The binder, an antibody Fv, covered a lysine-rich helix near the C-terminus of its target, together with neighboring strands that present leucine, valine and isoleucine side chains. The target was a PemK/MazF family toxin from a type II toxin-antitoxin system of Enterobacterales.

Target sequence: MHSKIEPLPKTGDIVWLQPSEEWGVDTPKRRPGVVLGVSKLRHEIIVAFGTSQKKHKLYPSEFLIQKADGDDVFGLSGLSYDTKFDLARTSILPFTTEFFSKAPRKNNVPYPKLGSVHITYYKAMCKAKNNSK

Starting design: VH: QVQLVQSGAEVKKPGASVKVSCKAFGYTFTDYFIHWVRQAPGQGLEWVGWIKPDDGYTNYAQKFQGRVTMTRDTSISTAYMELSRLRSDDTAVYYCARASLPNSEVAIWGQGTMVTVSS VL: DIQMTQSPSSVSASVGDRVTIACRASESDVYSVNWYQQRPGKAPQLLIYATDILQSGVPSRFSGSGSGTDFTLTINSLQPEDFATYYCQQSWGFELTFGGGTKLEIK

Predicted starting complex, target first:
């Protein structure tokens, strides 16, 4: 049984994705995703998922949030690890309990938001969107 | 060379439908969203909607919901926009445009298709 | 829905002038804008994305700035080819939202 999650997130929010058979194969564990767009009419979001793997290579369609950027900047994300997001690999997902789960370490708040992308990443994010071919 | 080539001008009567085509060249058609944007004579740009060509998923502006249908044929790399129950205020140039994401910048535009709706 | 309001709706200027065009978003969650130039009878052409990054091939006399709800396009030392209509477009969300346009005319 899957229910709508409210309120909808905002573009730039970082949300907690969970595995679903419909989302795809090879996604057996929860991971962060960055919200790239929100549809109020369809109650859906476009999301790019994050990975803490292969951080030594950053392709043009990717951007990286890292601890070295500073406590306030990194802390806004709510991430536990340096994380890169690939804006060439996105999904349009219903904002429901099928695809999103309660964010970890949020003091029992039943909402899938980890945090937000700090404004200093906006240009890198826009460049990654431009190169997501 | 990346380009979008649209079908020719159309003249229609009120109440009819029009279907405009947009053929993609020089890139992998299913990797990019196709927007439709119209411009009435002497007026600004108005977004109509977009289609995701790999699965046919669509998103329409509320103003056009119920009157517009966007489709595609991936075998010929072509997107279509059909607008029904035409009114004289639907007279406009209709553009298709390519974007990597629905909200990304739009650098590649078709040449436009003039649709004239008159009694 | 987010609305983008451009001002002025038209401006008359001479070759060599500096012109500034404003774009205001109806909501504060528009984080960046794109700018387009449209010449009569032609499709729009991208000038600037991410508020202040010039598209490849765009002359350096064009610049963009802004944040929050207020964004500007500046054209330094106008050239004859710059007389056109300019549109801003919000770059966040699921849809393209354009400003109403600013027609730049030769004085």
């Amino acid at each position: 049984m899957h229910s709508k999650i409210e309120p909808l997130p905002k573009t730039g929010d970082i949300v907690w994705l969970q595995p679903s058979e419909e989302w795809g194969v090879d996604t057996p564990k929860r991971r962060p995703g960055v919200v790239l767009g929100v549809s109020k009419l369809r109650h859906e979001i476009i999301v790019a998922f994050g990975t803490s793997q292969k951080k030594h290579k950053l392709y043009p369609s990717e951007f990286l949030i890292q601890k070295a950027d500073g406590d306030d900047v990194f802390g806004l994300s709510g991430l536990s690890y340096d994380t890169k997001f690939d804006l060439a690999r996105t999904s349009i997902l219903p904002f429901t309990t099928e695809f999103f789960s309660k964010a970890p370490r949020k003091n029992n708040v039943p909402y899938p938001k980890l945090g937000s992308v700090h404004i200093t990443y906006y240009k890198a994010m826009c460049k990654a969107k431009n190169n997501s071919k | 060379q990346v380009q979008l080539v649209q079908s020719g001008a159309e003249v229609k009567k009120p109440g009819a439908s029009v279907k405009v085509s947009c053929k993609a060249f020089g890139y992998t058609f299913t990797d990019y969203f196709i927007h439709w944007v119209r411009q009435a004579p002497g007026q600004g740009l108005e977004w109509v909607g977009w289609i995701k060509p790999d699965d046919g998923y669509t998103n329409y502006a509320q103003k056009f919901q119920g009157r517009v249908t966007m489709t595609r044929d991936t075998s010929i790399s072509t997107a279509y926009m059909e607008l029904s129950r035409l009114r004289s205020d639907d007279t406009a140039v209709y553009y298709c445009a390519r974007a990597s994401l629905p909200n990304s910048e739009v650098a590649i535009w078709g040449q436009g298709t003039m649709v004239t709706v008159s009694s | 829905d987010i609305q983008m309001t451009q001002s002025p709706s038209s401006v008359s200027a001479s070759v060599g002038d500096r012109v500034t065009i404003a774009c205001r978003a109806s909501e504060s969650d528009v984080y960046s804008v794109n700018w387009y130039q449209q010449r009569p009878g032609k499709a729009p052409q991208l000038l600037i994305y991410a508020t202040d990054i010039l598209q490849s091939g765009v002359p350096s006399r064009f610049s963009g700035s802004g944040s929050g709800t207020d964004f500007t396009l500046t054209i330094n030392s106008l050239q004859p080819e710059d007389f056109a209509t300019y549109y801003c477009q919000q770059s966040w969300g699921f849809e393209l939202t354009f400003g109403g346009g600013t027609k730049l005319e030769i004085k």

All structures and outcomes were computed, and none was confirmed by experiment. Binder residues carry the prefix H: or L: for the heavy or light chain and are numbered sequentially along each, while target residues have no prefix. Each mutant was made from, and compared with, the best design so far, called the reference.

L:W92F, in CDR-L3, left predicted binding about the same. The tryptophan had rested on Thr11 and Met125, and the smaller phenylalanine kept both while adding Cys126. Either ring apparently served here, and the starting design remained the reference.

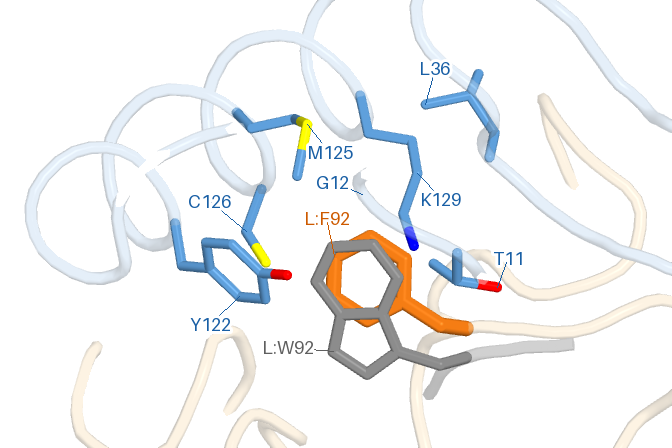
L:W92F, with the old side chain in gray, the new one in orange and target residues, including Thr11, Met125 and Cys126, in blue. Throughout, dashed lines are the polar contacts of just the one model drawn; some don't hold up in repeat predictions, and the text doesn't count them.

The calculation was indifferent to H:Y57T in CDR-H2, which was not kept. Tyrosine had lain against Arg42, Glu44 and Ile92 and hydrogen-bonded to Glu44, whereas threonine only grazed Arg42. New contacts from L:Trp92 to Thr11 and Leu36 may have offset the loss.

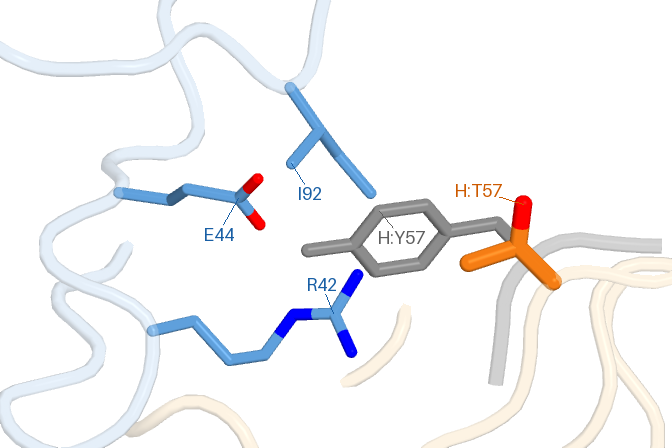
H:Y57T beside target Arg42, Glu44 and Ile92.

L:Y31I, in CDR-L1, was favored by the calculation and became the reference. Isoleucine preserved the tyrosine's contact with Tyr122 and also reached Thr11, suggesting that a compact, branched side chain fitted better between helix and loop. Elsewhere, L:Trp92 gained Leu36 and Lys129, and H:Glu105 formed a hydrogen bond to Asn130, although H:Tyr57 left Ile92 and H:Ser100 lost its bond to the Lys129 backbone.

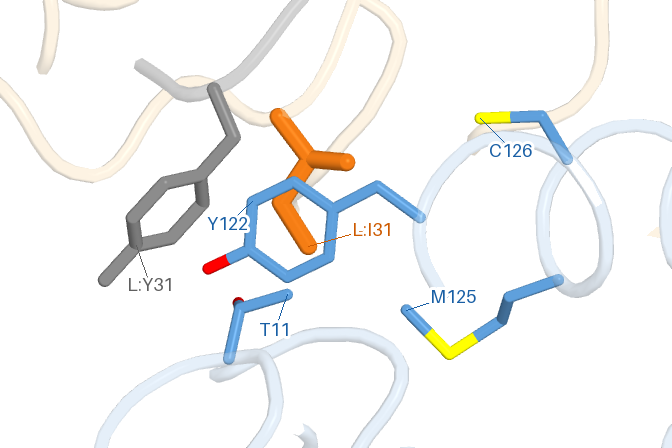
L:Y31I with target Thr11, Tyr122, Met125 and Cys126.

L:D29T, in the same loop, was expected neither to help nor to hurt, so the reference stood. Both aspartate and threonine merely brushed Lys10, and the negative charge probably contributed little at so slight a contact.

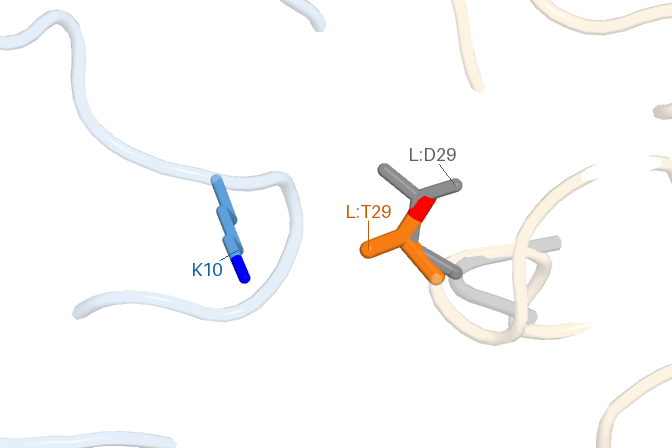
L:D29T near target Lys10.

With H:T58W in CDR-H2, the mutant was about as likely to bind, by the model, and was set aside. Both residues hydrogen-bonded to Arg42 through their own backbone, which may explain why side-chain size made little difference.

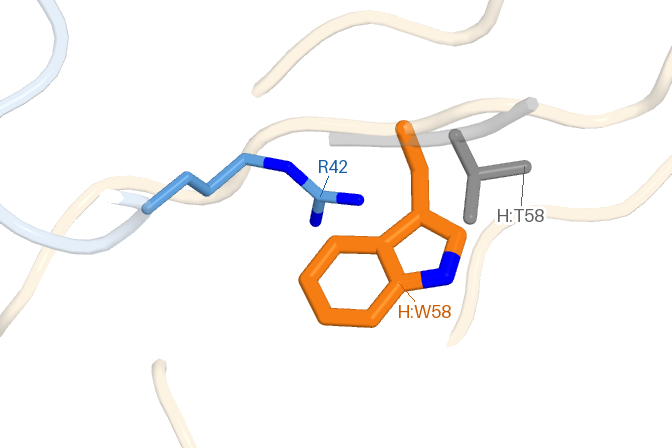
H:T58W next to target Arg42.

H:S100T, in CDR-H3, made no appreciable difference to the prediction and was not retained. Serine had hydrogen-bonded to Ser132, while threonine only skimmed Ser132 and Lys133. The bond from H:Glu105 to Asn130 also disappeared, so neither hydrogen bond seemed essential.

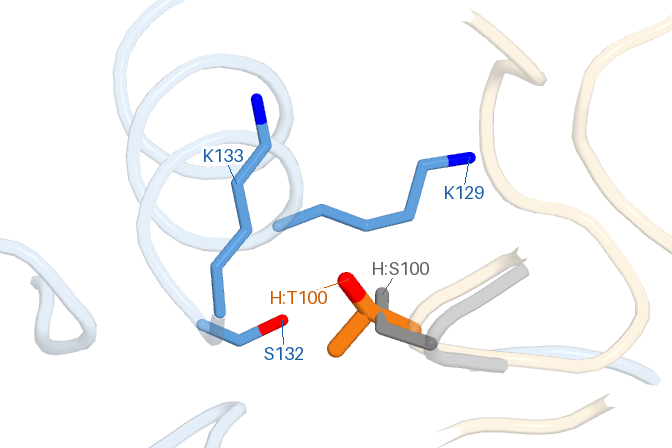
H:S100T with target Lys129, Ser132 and Lys133.

H:A107I, further along CDR-H3, was expected to help and was carried into the reference. Neither alanine nor isoleucine made a lasting contact with the target, so the contacts did not explain the gain. The larger hydrophobic side chain might have steadied the loop from within the antibody.

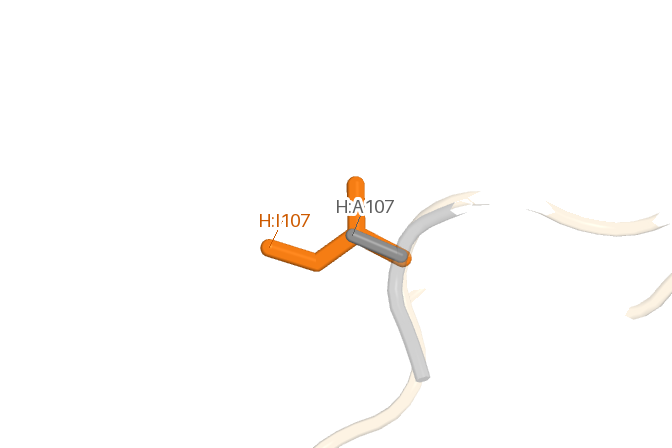
H:A107I, with no target residue close enough to be drawn.

The calculation strongly disfavored H:S100D, and it was dropped. Aspartate stayed against Lys133 but gave up the serine's hydrogen bond to Ser132. Since threonine had lost that bond without penalty, a likelier cause was the cost of accommodating a carboxylate, even beside a lysine. The disturbance spread as well: H:Tyr32 left Lys133, and H:Phe33 and H:Trp50 left Ile92, while H:Asn59 picked up Arg42.

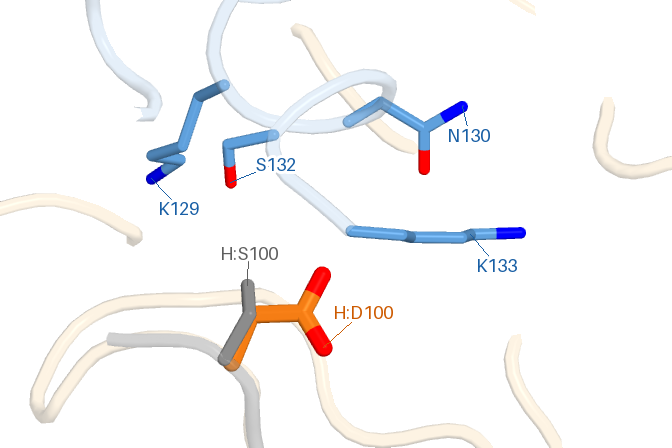
H:S100D among target Lys129, Asn130, Ser132 and Lys133.

L:A50L, in CDR-L2, made the mutant far less likely to bind, by the model, and was discarded. Leucine sat on Cys126 just as alanine had, but L:Ile53 parted from Lys127, H:Glu105 from Asn130 and H:Ser100 from Ser132. These losses all lay along the helix, suggesting that the extra bulk held it away from the binder.

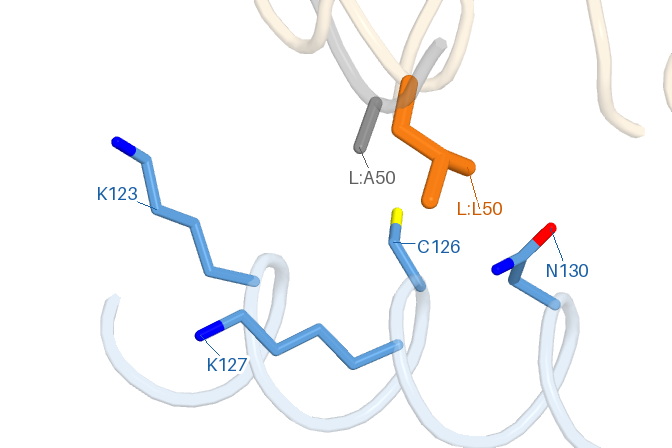
L:A50L facing target Lys123, Cys126, Lys127 and Asn130.

The CDR-L1 substitution L:S32V was expected to hurt, and serine was retained. Both residues made only glancing contact with Cys126. In the mutant, however, L:Ile31 lost Thr11, L:Trp92 lost Cys126 and H:Ser100 lost Lys133. The branched valine may have crowded its neighbors without adding useful packing of its own.

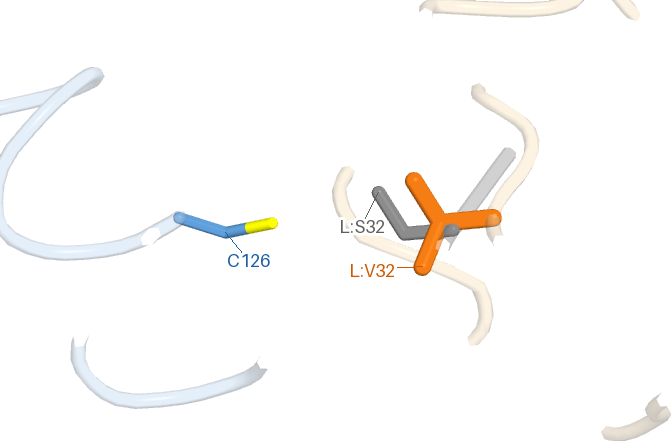
L:S32V near target Cys126.

L:F94R, in CDR-L3, was heavily disfavored by the calculation and was not kept. Phenylalanine had nestled against Val38, Ser39, Glu44, Ile45, Ile46 and Ile92 on the strands. With arginine the binder shifted on the target, and the new residue hydrogen-bonded to the backbone of Leu8 and Pro9 while lying against Leu8, Lys10, Val38 and Lys40. Heavy-chain contacts rearranged too, with H:Phe33 and H:Trp50 leaving Ile92. A charged side chain was presumably a poor replacement for a ring on this largely nonpolar patch.

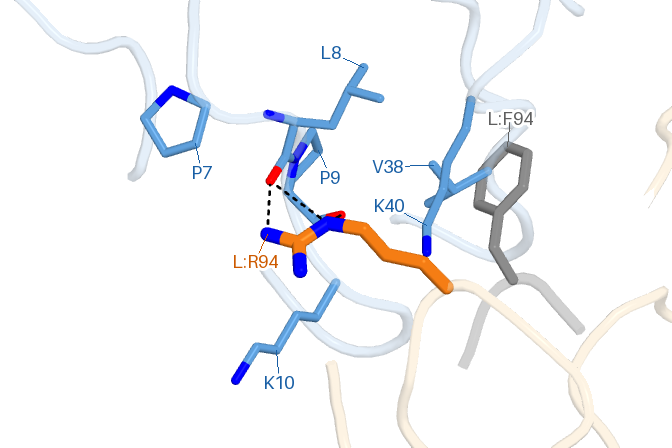
L:F94R, with the old binder laid onto the new pose, near target Leu8, Pro9, Lys10, Val38 and Lys40.

At the adjacent position, L:G93Y was expected to hurt greatly, leaving the reference unchanged. Glycine had lightly touched Leu36, Gly37 and Ile46. Tyrosine leaned on Val38 and Lys40 instead, and L:Phe94 gained a backbone hydrogen bond with Val38, but L:Trp92 lost Leu36, H:Ser100 lost Ser132 and H:Glu105 lost Asn130. Glycine's small size or backbone flexibility probably let the loop settle close to the strands.

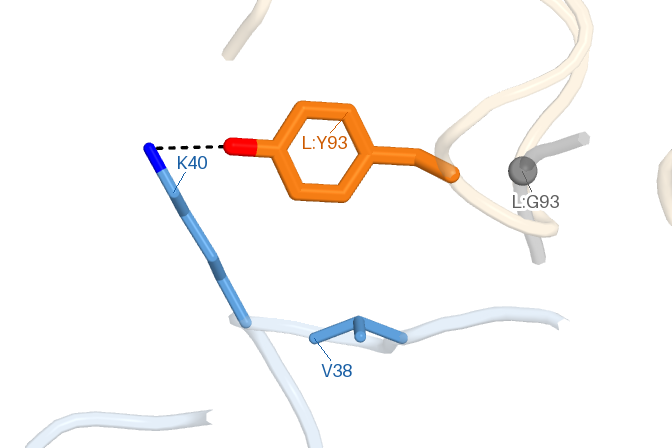
L:G93Y beside target Val38 and Lys40.

L:W92F, now made in a reference containing L:Y31I and H:A107I, was favored by the calculation and carried forward. Phenylalanine met the same residues as tryptophan, namely Thr11, Leu36, Met125, Cys126 and Lys129, while L:Gly93 gained a backbone-to-backbone hydrogen bond with Leu36. The smaller ring may have let the loop draw closer. Because the same substitution had been neutral in the starting design, its benefit appeared to depend on one or both of the intervening changes.

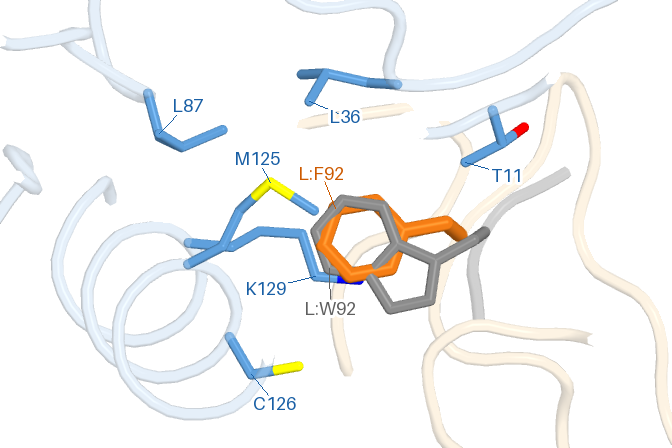
L:W92F among target Thr11, Leu36, Met125, Cys126 and Lys129.

By the model, the L:I31F mutant was less likely to bind, so isoleucine stayed. Phenylalanine kept the contacts with Thr11, Tyr122 and Met125 and added Gly12, so lost packing did not account for the result. Isoleucine had now outranked both tyrosine and phenylalanine, which suggested that an aromatic ring was too large or too flat for this site.

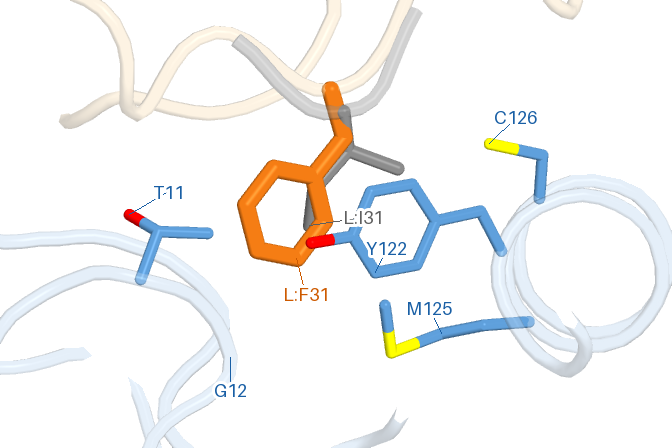
L:I31F with target Thr11, Gly12, Tyr122 and Met125.

H:S104Y, in CDR-H3, was disfavored by the calculation and was not adopted. Like serine, tyrosine scarcely reached Lys129. Although L:Asp29 gained Lys10, H:Leu101 lost Lys129, H:Tyr32 lost Lys133 and H:Asn103 lost its hydrogen bond to the Leu36 backbone. The bulky ring may have distorted the surrounding loop.

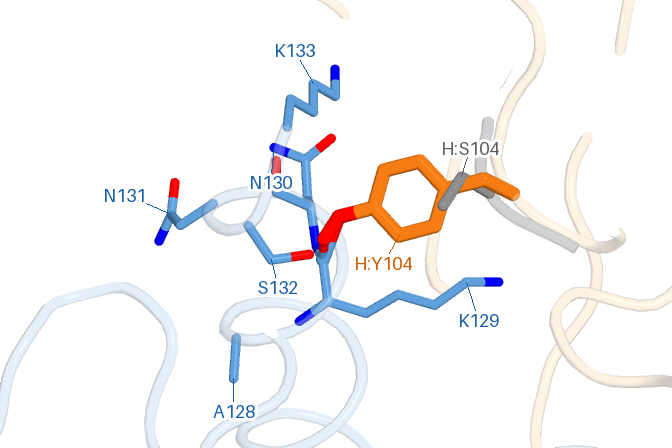
H:S104Y alongside the target stretch from Ala128 to Lys133.

The best design overall combined L:Y31I, H:A107I and L:W92F, and was far more likely to bind, by the model, than the starting design.

Final design: VH: QVQLVQSGAEVKKPGASVKVSCKAFGYTFTDYFIHWVRQAPGQGLEWVGWIKPDDGYTNYAQKFQGRVTMTRDTSISTAYMELSRLRSDDTAVYYCARASLPNSEVIIWGQGTMVTVSS VL: DIQMTQSPSSVSASVGDRVTIACRASESDVISVNWYQQRPGKAPQLLIYATDILQSGVPSRFSGSGSGTDFTLTINSLQPEDFATYYCQQSFGFELTFGGGTKLEIK

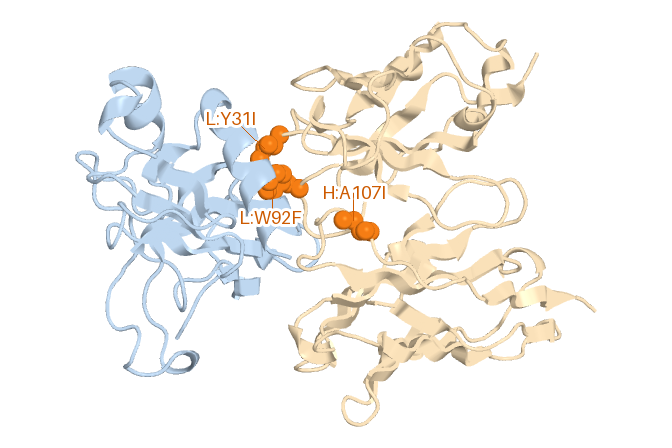
The final complex, with the target in pale blue, the binder in pale orange and the side chains changed by L:Y31I, H:A107I and L:W92F as orange spheres.

Taken together, the predictions favored a binder that covered the strands with nonpolar side chains and fitted closely against the helix. L:Phe94 lay on the patch around Val38, Ile46 and Ile92, supported by H:Phe33, H:Trp50 and H:Pro102. Between Thr11 and the helix, the preferred pairing was a branched aliphatic residue, L:Ile31, with a modest aromatic ring, L:Phe92. The hydrophobic H:Ile107 was expected to help without steady contact. The modelled interface also included a salt bridge from L:Asp52 to Lys123 and hydrogen bonds from H:Asn103 to Leu36 and Lys129, though neither position was varied.

The predictions also favored keeping L:Ser32, L:Ala50, L:Gly93 and H:Ser104 small, and keeping a small, neutral side chain in place at H:Ser100. They tolerated the substitutions tried at L:Asp29, H:Tyr57 and H:Thr58. The changes to avoid were added bulk at the small positions, an aromatic ring in place of L:Ile31, a negative charge in place of H:Ser100 and a positive charge in place of L:Phe94.